Mutations in a nanobody against a DUF1840 domain-containing protein

The target was a bacterial DUF1840 domain-containing protein, or possibly one domain of it: MYKFKSKVTGDLIMLEPNGRQILNIIGKDESAATQGILLPEHMQAAIVALENAIAQDEAARQARAKQAQDQGETPQRPEGISLRLRATPFIAMLKRCQQADKEIVWGV

The starting binder was this nanobody, numbered sequentially rather than by an antibody scheme: QLQLVESGGGLVQAGGSLRLSCTASGSAGAMGWFRQGPGKEREFVAYIIIRSGDTYYADSVKGRFTISRDNAKNTLYLQMNSLKSEDTAVYYCAAIRRMKGSGWVWGKGTRVTVSS

A model of the two together, with the target as the first chain:
């Protein structure tokens, strides 16, 4: 369980697979997997990385759906909760903390 | 590359004090201390945000430990007072690079042993 904390927002809680994916997208490696800090000066790049990953996820979902339709297959179940839905609360936290010049920490 | 060199570890009696130092060879946005006791996972102790001076402490060390920094020397300190046997650990200096970083950059660690 990840708990992302800041002095200017409420805590944001995620299951470990979701939190690890988000940290990976924003460029945090295994050394930050359980404990870390995101400085305000790095938050804009984190937002851009997440927006790019969301666009890629949506394009891939659309491509798979089109392929299934073109092959005459019955639509499959949705592939789970989209990255957009999973990442949106974290992007909101980043924007708030960036504007307030306050860090985000986890594992502390 | 950012490099961290710790010093100040040693053997101390319970109730005693010890001051750890960490000199950084580069620019950091935040610096802190972690520790790993025998048979335990590495745990957070304290951090300081370099630009603002804001500090944060783990509950287990509040009121006993003080983190501080000498900006001119690019040196981080951890003043440890009222030491207990539970404070026995390898203490690691850690830093987040100011410009860009993926995670904590770690020092090699310095051993603190609290006897009796």
């Amino acid at each position: 369980m990840y708990k992302f904390k800041s002095k200017v927002t409420g805590d944001l809680i995620m299951l470990e697979p979701n939190g690890r994916q988000i940290l990976n997208i924003i460029g945090k490696d295994e050394s930050a997997a359980t404990q870390g800090i995101l400085l305000p000066e790095h938050m804009q790049a984190a937002i851009v990385a997440l927006e790019n990953a969301i666009a890629q996820d949506e394009a891939a979902r659309q491509a798979r759906a089109k392929q299934a339709q073109d092959q005459g297959e019955t639509p499959q179940r949705p592939e789970g909760i989209s990255l957009r839905l999973r990442a949106t609360p974290f992007i909101a936290m980043l924007k708030r903390c960036q504007q307030a010049d306050k860090e985000i920490v986890w594992g502390v | 590359q950012l490099q961290l060199v710790e010093s100040g570890g040693g053997l101390v009696q319970a109730g005693g004090s010890l001051r750890l130092s960490c000199t950084a060879s580069g620019s950091a946005g935040a610096m802190g201390w972690f520790r790993q006791g025998p048979g335990k996972e590495r745990e957070f102790v304290a951090y300081i945000i370099i630009r603002s001076g804001d500090t944060y402490y783990a509950d287990s060390v509040k009121g006993r430990f003080t983190i501080s920094r000498d900006n001119a020397k690019n040196t981080l300190y951890l003043q440890m007072n009222s030491l207990k046997s539970e404070d026995t650990a390898v203490y690691y200096c850690a830093a987040i690079r100011r410009m860009k970083g993926s995670g904590w950059v770690w020092g090699k660690g310095t051993r603190v042993t609290v006897s009796s």

All structures and outcomes here were computed, and none was confirmed by experiment.

The first variant combined I to V at position 49, in CDR2, with M to N at position 99, in CDR3. Relative to the starting design, the pair was predicted to favor complex formation. V49 lay against the target's E103 as the larger isoleucine had, and N99, like the methionine, only grazed the target's H42. The contacts did not explain the gain, and neither mutation could be credited alone. Both were carried forward in the incumbent, the best design so far.

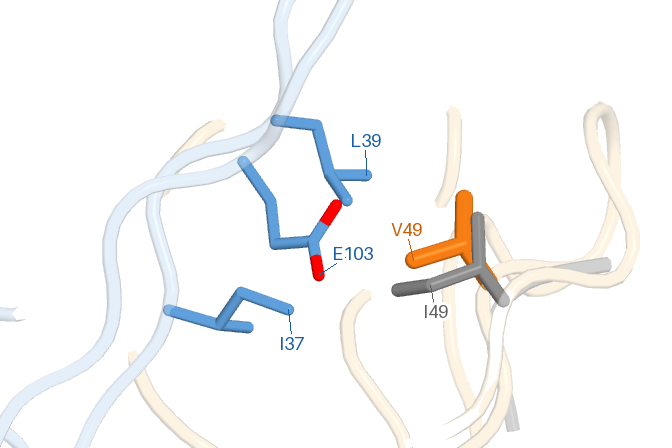
I to V at binder position 49, with the old side chain in gray, the new one in orange, and target residues I37, L39 and E103 in blue. These views use one predicted model apiece and draw its polar contacts as dashes; the text follows the consensus of the predictions, so the two can differ.

The thing to know about A to I at position 30, in CDR1, was that it greatly weakened the predicted interaction. The alanine had just reached the target's I37 and L39, and with isoleucine the binder could not be placed reliably. Hydrophobic neighbors can suit a larger aliphatic side chain, but here there was probably too little room. A30 stayed.

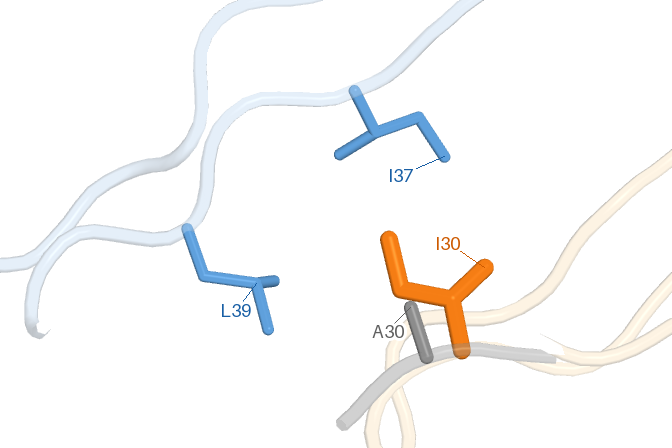
A to I at binder position 30, with target residues I37 and L39.

Basically, D to W at position 54, together with W to S at position 104, pushed predicted binding downward. In CDR2, D54 had formed a salt bridge with the target's K102, despite sitting near the like charge of its E103. In CDR3, W104 had rested on the target's Q35, G36 and I37. The variant gave no dependable pose. Losing either the charge pair or the broad aromatic surface could have been responsible, and neither mutation was kept.

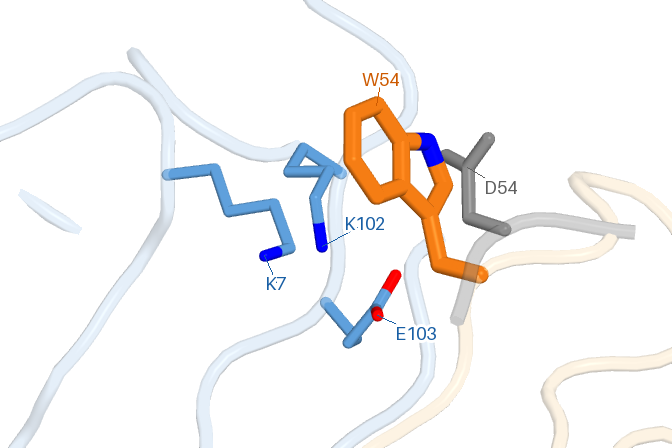
D to W at binder position 54, with target residues K7, K102 and E103.

For the variant with A to F at position 30 and T to W at position 55, modelled binding deteriorated. Beforehand, A30 had lightly touched the target's I37 and L39, and T55 in CDR2 had made a backbone hydrogen bond with the target's K7. Afterward the binder's placement was uncertain. Either bulky ring may have crowded the interface, but their effects could not be separated. The incumbent stood.

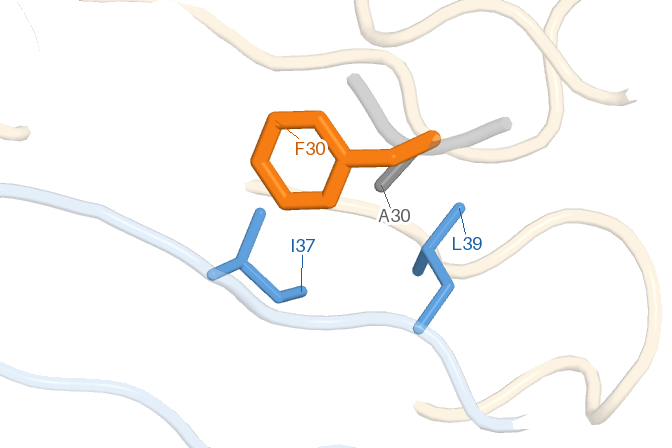
A to F at binder position 30, with target residues I37 and L39.

The model predicted that S to T at position 102, in CDR3, left the interface about as strong as before. Serine had made a backbone hydrogen bond with the target's K28, whereas threonine only brushed that loop residue. Both side chains are small and carry a hydroxyl, which may be why the exchange was tolerated. The incumbent kept S102.

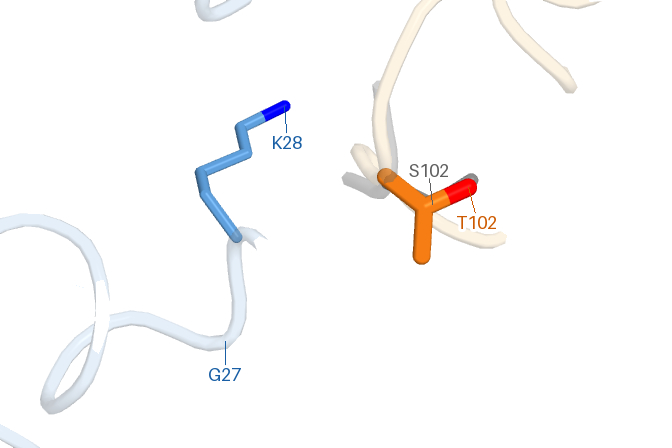
S to T at binder position 102, with target residues G27 and K28.

Relative to the incumbent, K to S at position 100, in CDR3, was predicted to favor complex formation. Both residues made only glancing contact with the target's H42, and the differences appeared elsewhere. The binder's A30 and I96 settled against the target's L39, and its Y56 gained a hydrogen bond to the target's K5. Removing a long, positively charged side chain may have let the binder seat more closely. S100 was carried forward.

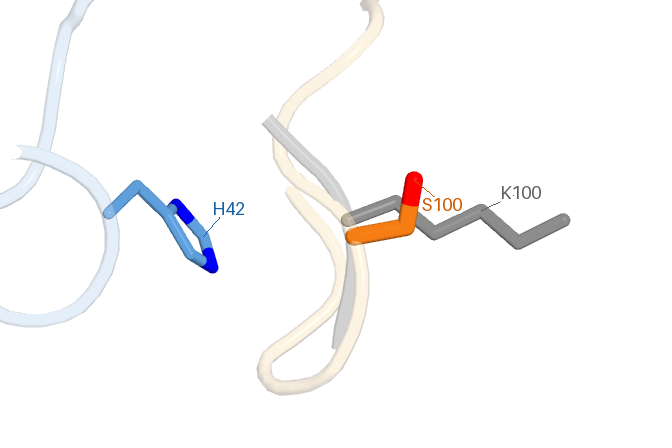
K to S at binder position 100, with target residue H42.

The main point about G to V at position 29, in CDR1, was that it sharply weakened the computed interaction. Glycine had sat just within reach of the target's L39 and E41, and the valine variant had no trustworthy placement. Glycine takes up little space and allows backbone shapes that a branched residue resists, and either property might have mattered. G29 was retained.

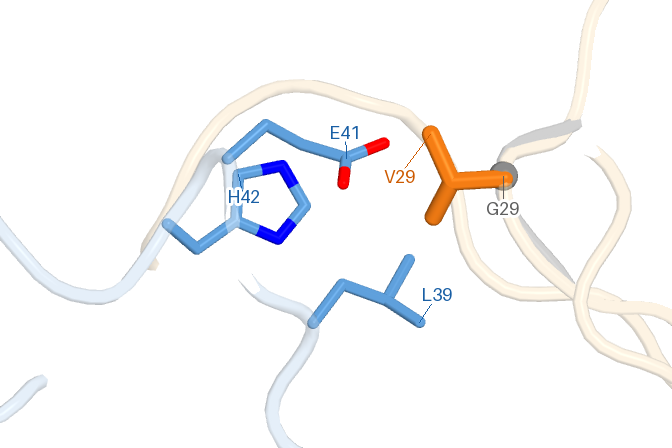
G to V at binder position 29, laid onto the earlier design's pose, with target residues L39, E41 and H42.

In essence, S to D at position 100 moved predicted binding neither up nor down. Aspartate skimmed the target's H42 much as serine had. Since a neutral and an acidic residue did about equally well, the earlier gain plausibly came from removing lysine rather than from anything particular to serine. The incumbent kept S100.

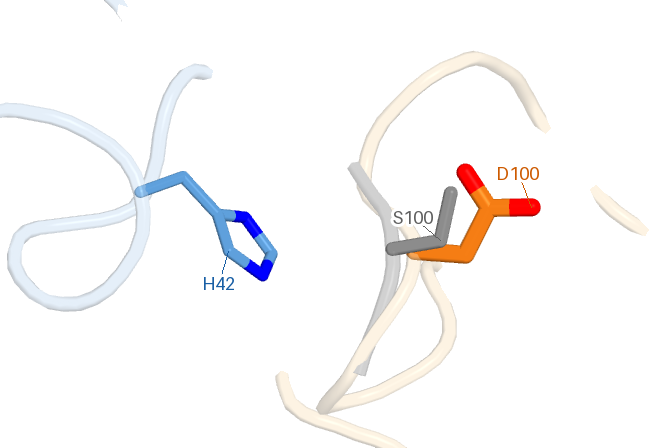
S to D at binder position 100, with target residue H42.

For the variant with R to S at position 98, in CDR3, binding was predicted to deteriorate. The backbone hydrogen bond with the target's H42 survived. Farther along the loop, however, the binder's W104 lost its backbone hydrogen bond with the target's S31 and its packing against the target's A32. The arginine may therefore have helped to position the loop as a whole. R98 stayed.

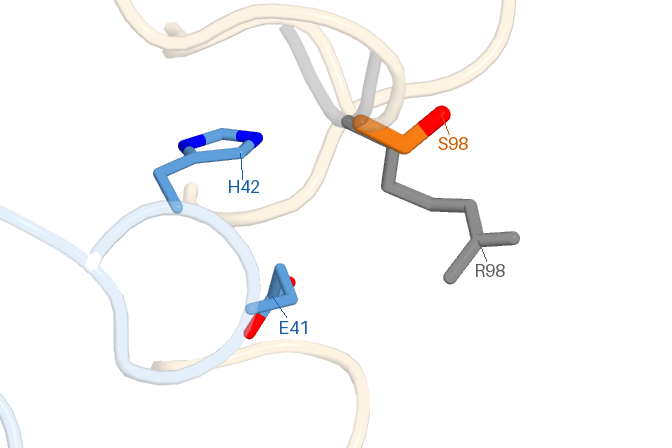
R to S at binder position 98, with target residues E41 and H42.

According to the prediction, A to Y at position 30 weakened the interface severely. In the incumbent, alanine now fitted against the target's L39, while tyrosine left the complex without a credible arrangement. This agreed with the isoleucine result and, less directly, with the paired variant containing phenylalanine. The site apparently had space for little more than a methyl group, and A30 remained.

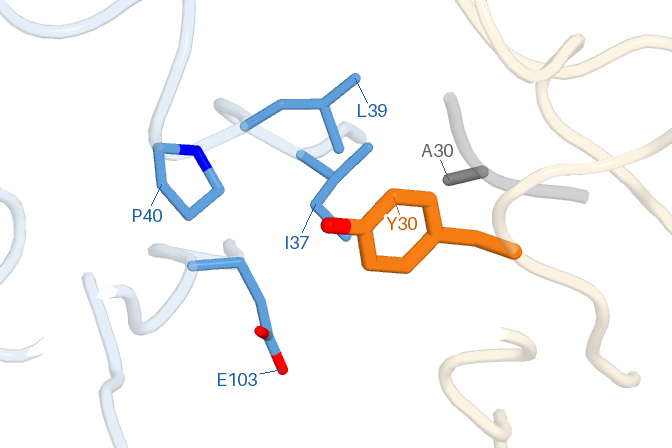
A to Y at binder position 30, with target residues I37, L39, P40 and E103.

Relative to the incumbent, G to E at position 101, in CDR3, was predicted to strongly disfavor complex formation. Glycine's backbone hydrogen bond with the target's K28 gave way to marginal contacts with the target's I26, G27, K28, H42 and A45. The binder's A30 and V49 also came away from the target's L39, and its S102 lost a backbone hydrogen bond with the target's D29. A carboxylate is costly to remove from water, and this partly nonpolar site probably offered little in return. The mutation was dropped.

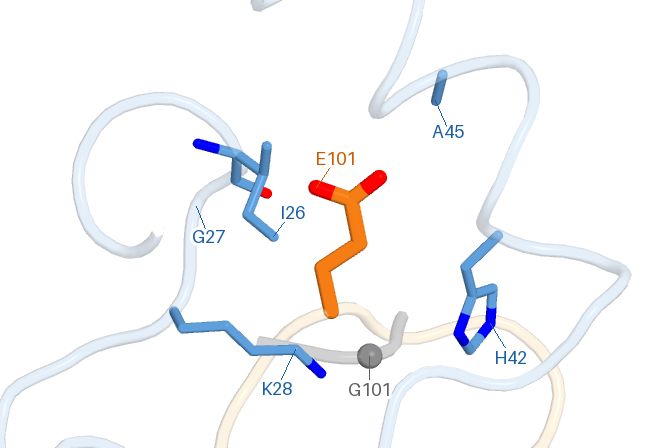
G to E at binder position 101, with target residues I26, G27, K28, H42 and A45.

The thing to know about R to Q at position 97, in CDR3, was that it greatly weakened the modelled interaction. Both residues scarcely met the target's H42, so the local contacts did not explain the loss. Elsewhere, the binder's A30 and I96 lost their packing against the target's L39, and its W104 lost the backbone hydrogen bond with the target's S31. The arginine may have supported the loop's shape, and it was retained.

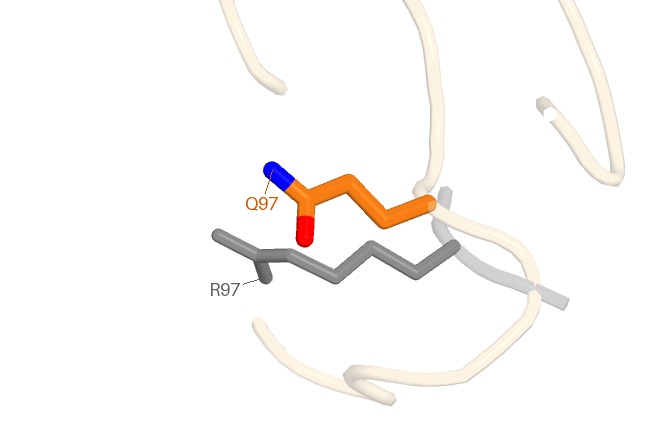
R to Q at binder position 97, with no target residue close enough to be drawn.

Put simply, G to K at position 29 pushed predicted binding far downward. Where glycine had lightly touched the target's L39 and E41, lysine yielded no reliable complex, even though it could in principle pair with that glutamate. With both valine and lysine faring so poorly, the likelier requirement was glycine's small size or backbone freedom. G29 stayed.

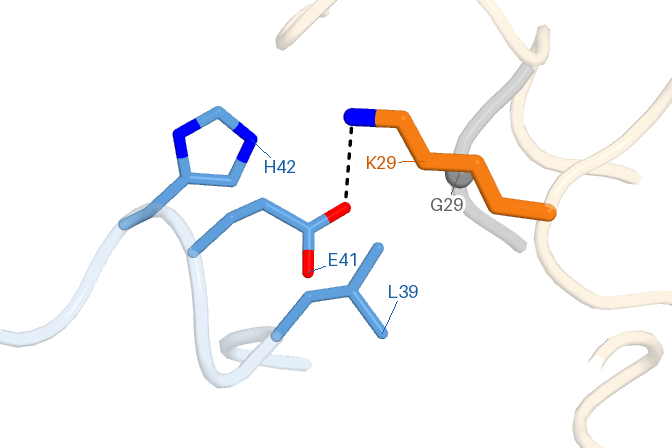
G to K at binder position 29, with target residues L39, E41 and H42.

For the variant with R to K at position 51 and R to W at position 97, computed binding deteriorated. R51 in CDR2 had formed salt bridges with the target's E41 and D101, but lysine, lacking the broad guanidinium group, kept only the bridge to D101. W97 made as little contact with the target's H42 as arginine had. The binder's D54 and Y56 gained contacts, while its A30 lost the target's L39 and its Y47 lost the target's E103. Either mutation could have contributed, and both were set aside.

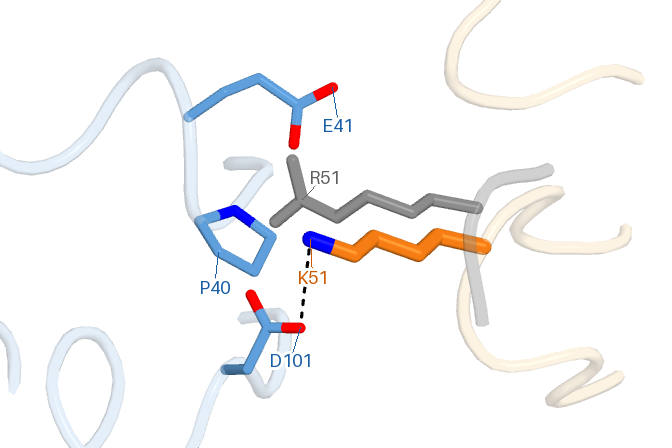
R to K at binder position 51, with target residues P40, E41 and D101.

The model predicted that G to I at position 101 strengthened the interface. Isoleucine preserved the backbone hydrogen bond with the target's K28 and nestled among the target's I26, G27, L38, H42 and A46. Set beside the glutamate result, this suggested a pocket that glycine had left empty and that preferred a nonpolar occupant. Among other shifts, the binder's Y47 left the target's E103, touching its V108 and hydrogen bonding to the backbone of its G36. I101 was carried forward.

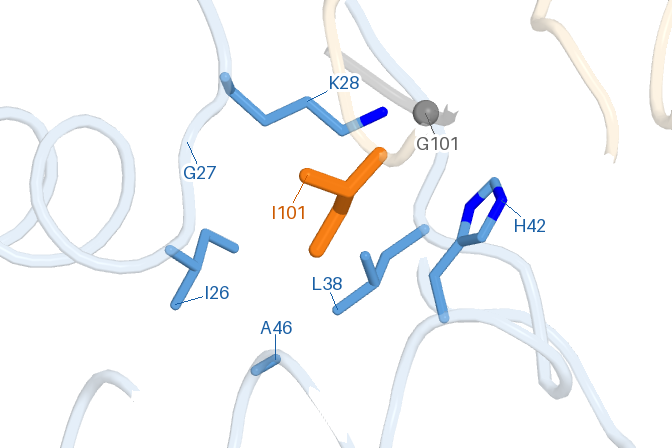
G to I at binder position 101, with target residues I26, G27, K28, L38, H42 and A46.

Relative to that new incumbent, Y to F at position 47, on the strand leading into CDR2, was predicted to favor complex formation. Removing the hydroxyl cost the hydrogen bond to the backbone of the target's G36, but the ring still lay against the target's I37, V105 and V108. The binder's F44 and G103 gained backbone hydrogen bonds with the target's Q35 and D29, respectively, though some other contacts were lost. On this hydrophobic patch, the hydroxyl's bond may not have repaid the cost of shedding water. F47 was kept.

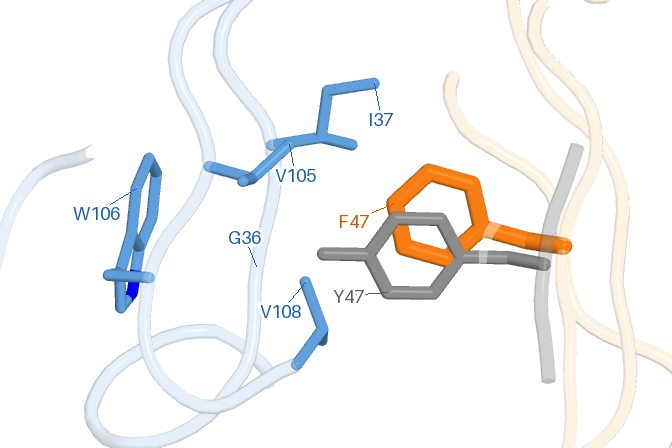
Y to F at binder position 47, with target residues G36, I37, V105, W106 and V108.

The main point about V to Q at position 49, combined with I to Y at position 101, was that the pair greatly weakened the predicted interaction. Q49 kept valine's contact with the target's E103 and also reached its I37 and L39, bringing a polar side chain against nonpolar ones. Y101 added a hydrogen bond to the backbone of the target's I26 and met its A45, but lost isoleucine's packing with its L38 and A46. The binder's R97 also lost a backbone hydrogen bond with the target's H42. The amide or the ring may have fitted poorly, but neither was tested alone. The incumbent stood.

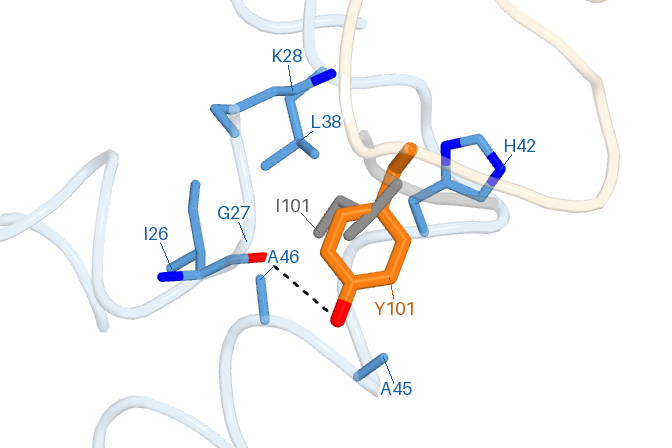
I to Y at binder position 101, with target residues I26, G27, K28, L38, H42, A45 and A46.

The best design overall carried Y to F at position 47, I to V at position 49, M to N at position 99, K to S at position 100 and G to I at position 101. Its predicted binding was far better than that of the starting design, and its interface was modelled with confidence.

Its sequence was: QLQLVESGGGLVQAGGSLRLSCTASGSAGAMGWFRQGPGKEREFVAFIVIRSGDTYYADSVKGRFTISRDNAKNTLYLQMNSLKSEDTAVYYCAAIRRNSISGWVWGKGTRVTVSS

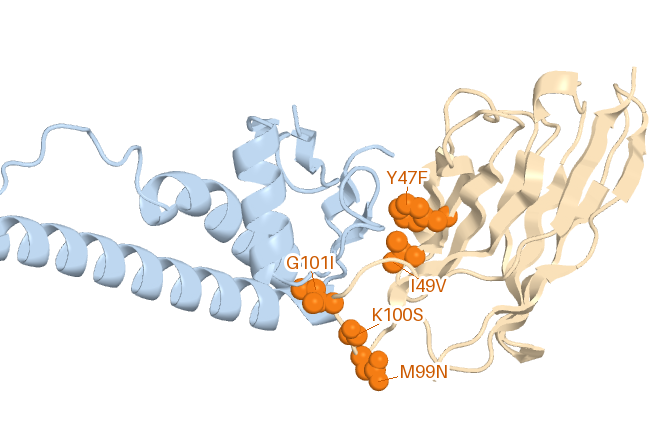
The whole final complex, with the target in pale blue, the binder in pale orange, and the side chains that differ from the start as orange spheres.

Taken together, the predictions favored a binder that covered the target's nonpolar surfaces with side chains of fitting size. Isoleucine suited binder position 101, in the pocket around the target's I26, L38 and A46, and phenylalanine suited position 47, against the target's I37, V105 and V108. The binder's I96 and W104 added packing around the target's I37, while backbone hydrogen bonds tied CDR3 to the target's K28, D29, S31 and H42. The best design also matched charges, with binder R51 facing target E41 and D101, binder R98 facing target E41, and binder D54 facing target K7 and K102.

Elsewhere on the binder, the predictions favored glycine at 29, alanine at 30, arginine at 97 and a short polar residue rather than lysine at 100. They disfavored added bulk at 29 or 30, glutamate at 101, glutamine at 97 and serine at 98. The support for V49, R51, D54, N99 and W104 was less direct, because those binder positions were only ever mutated in pairs.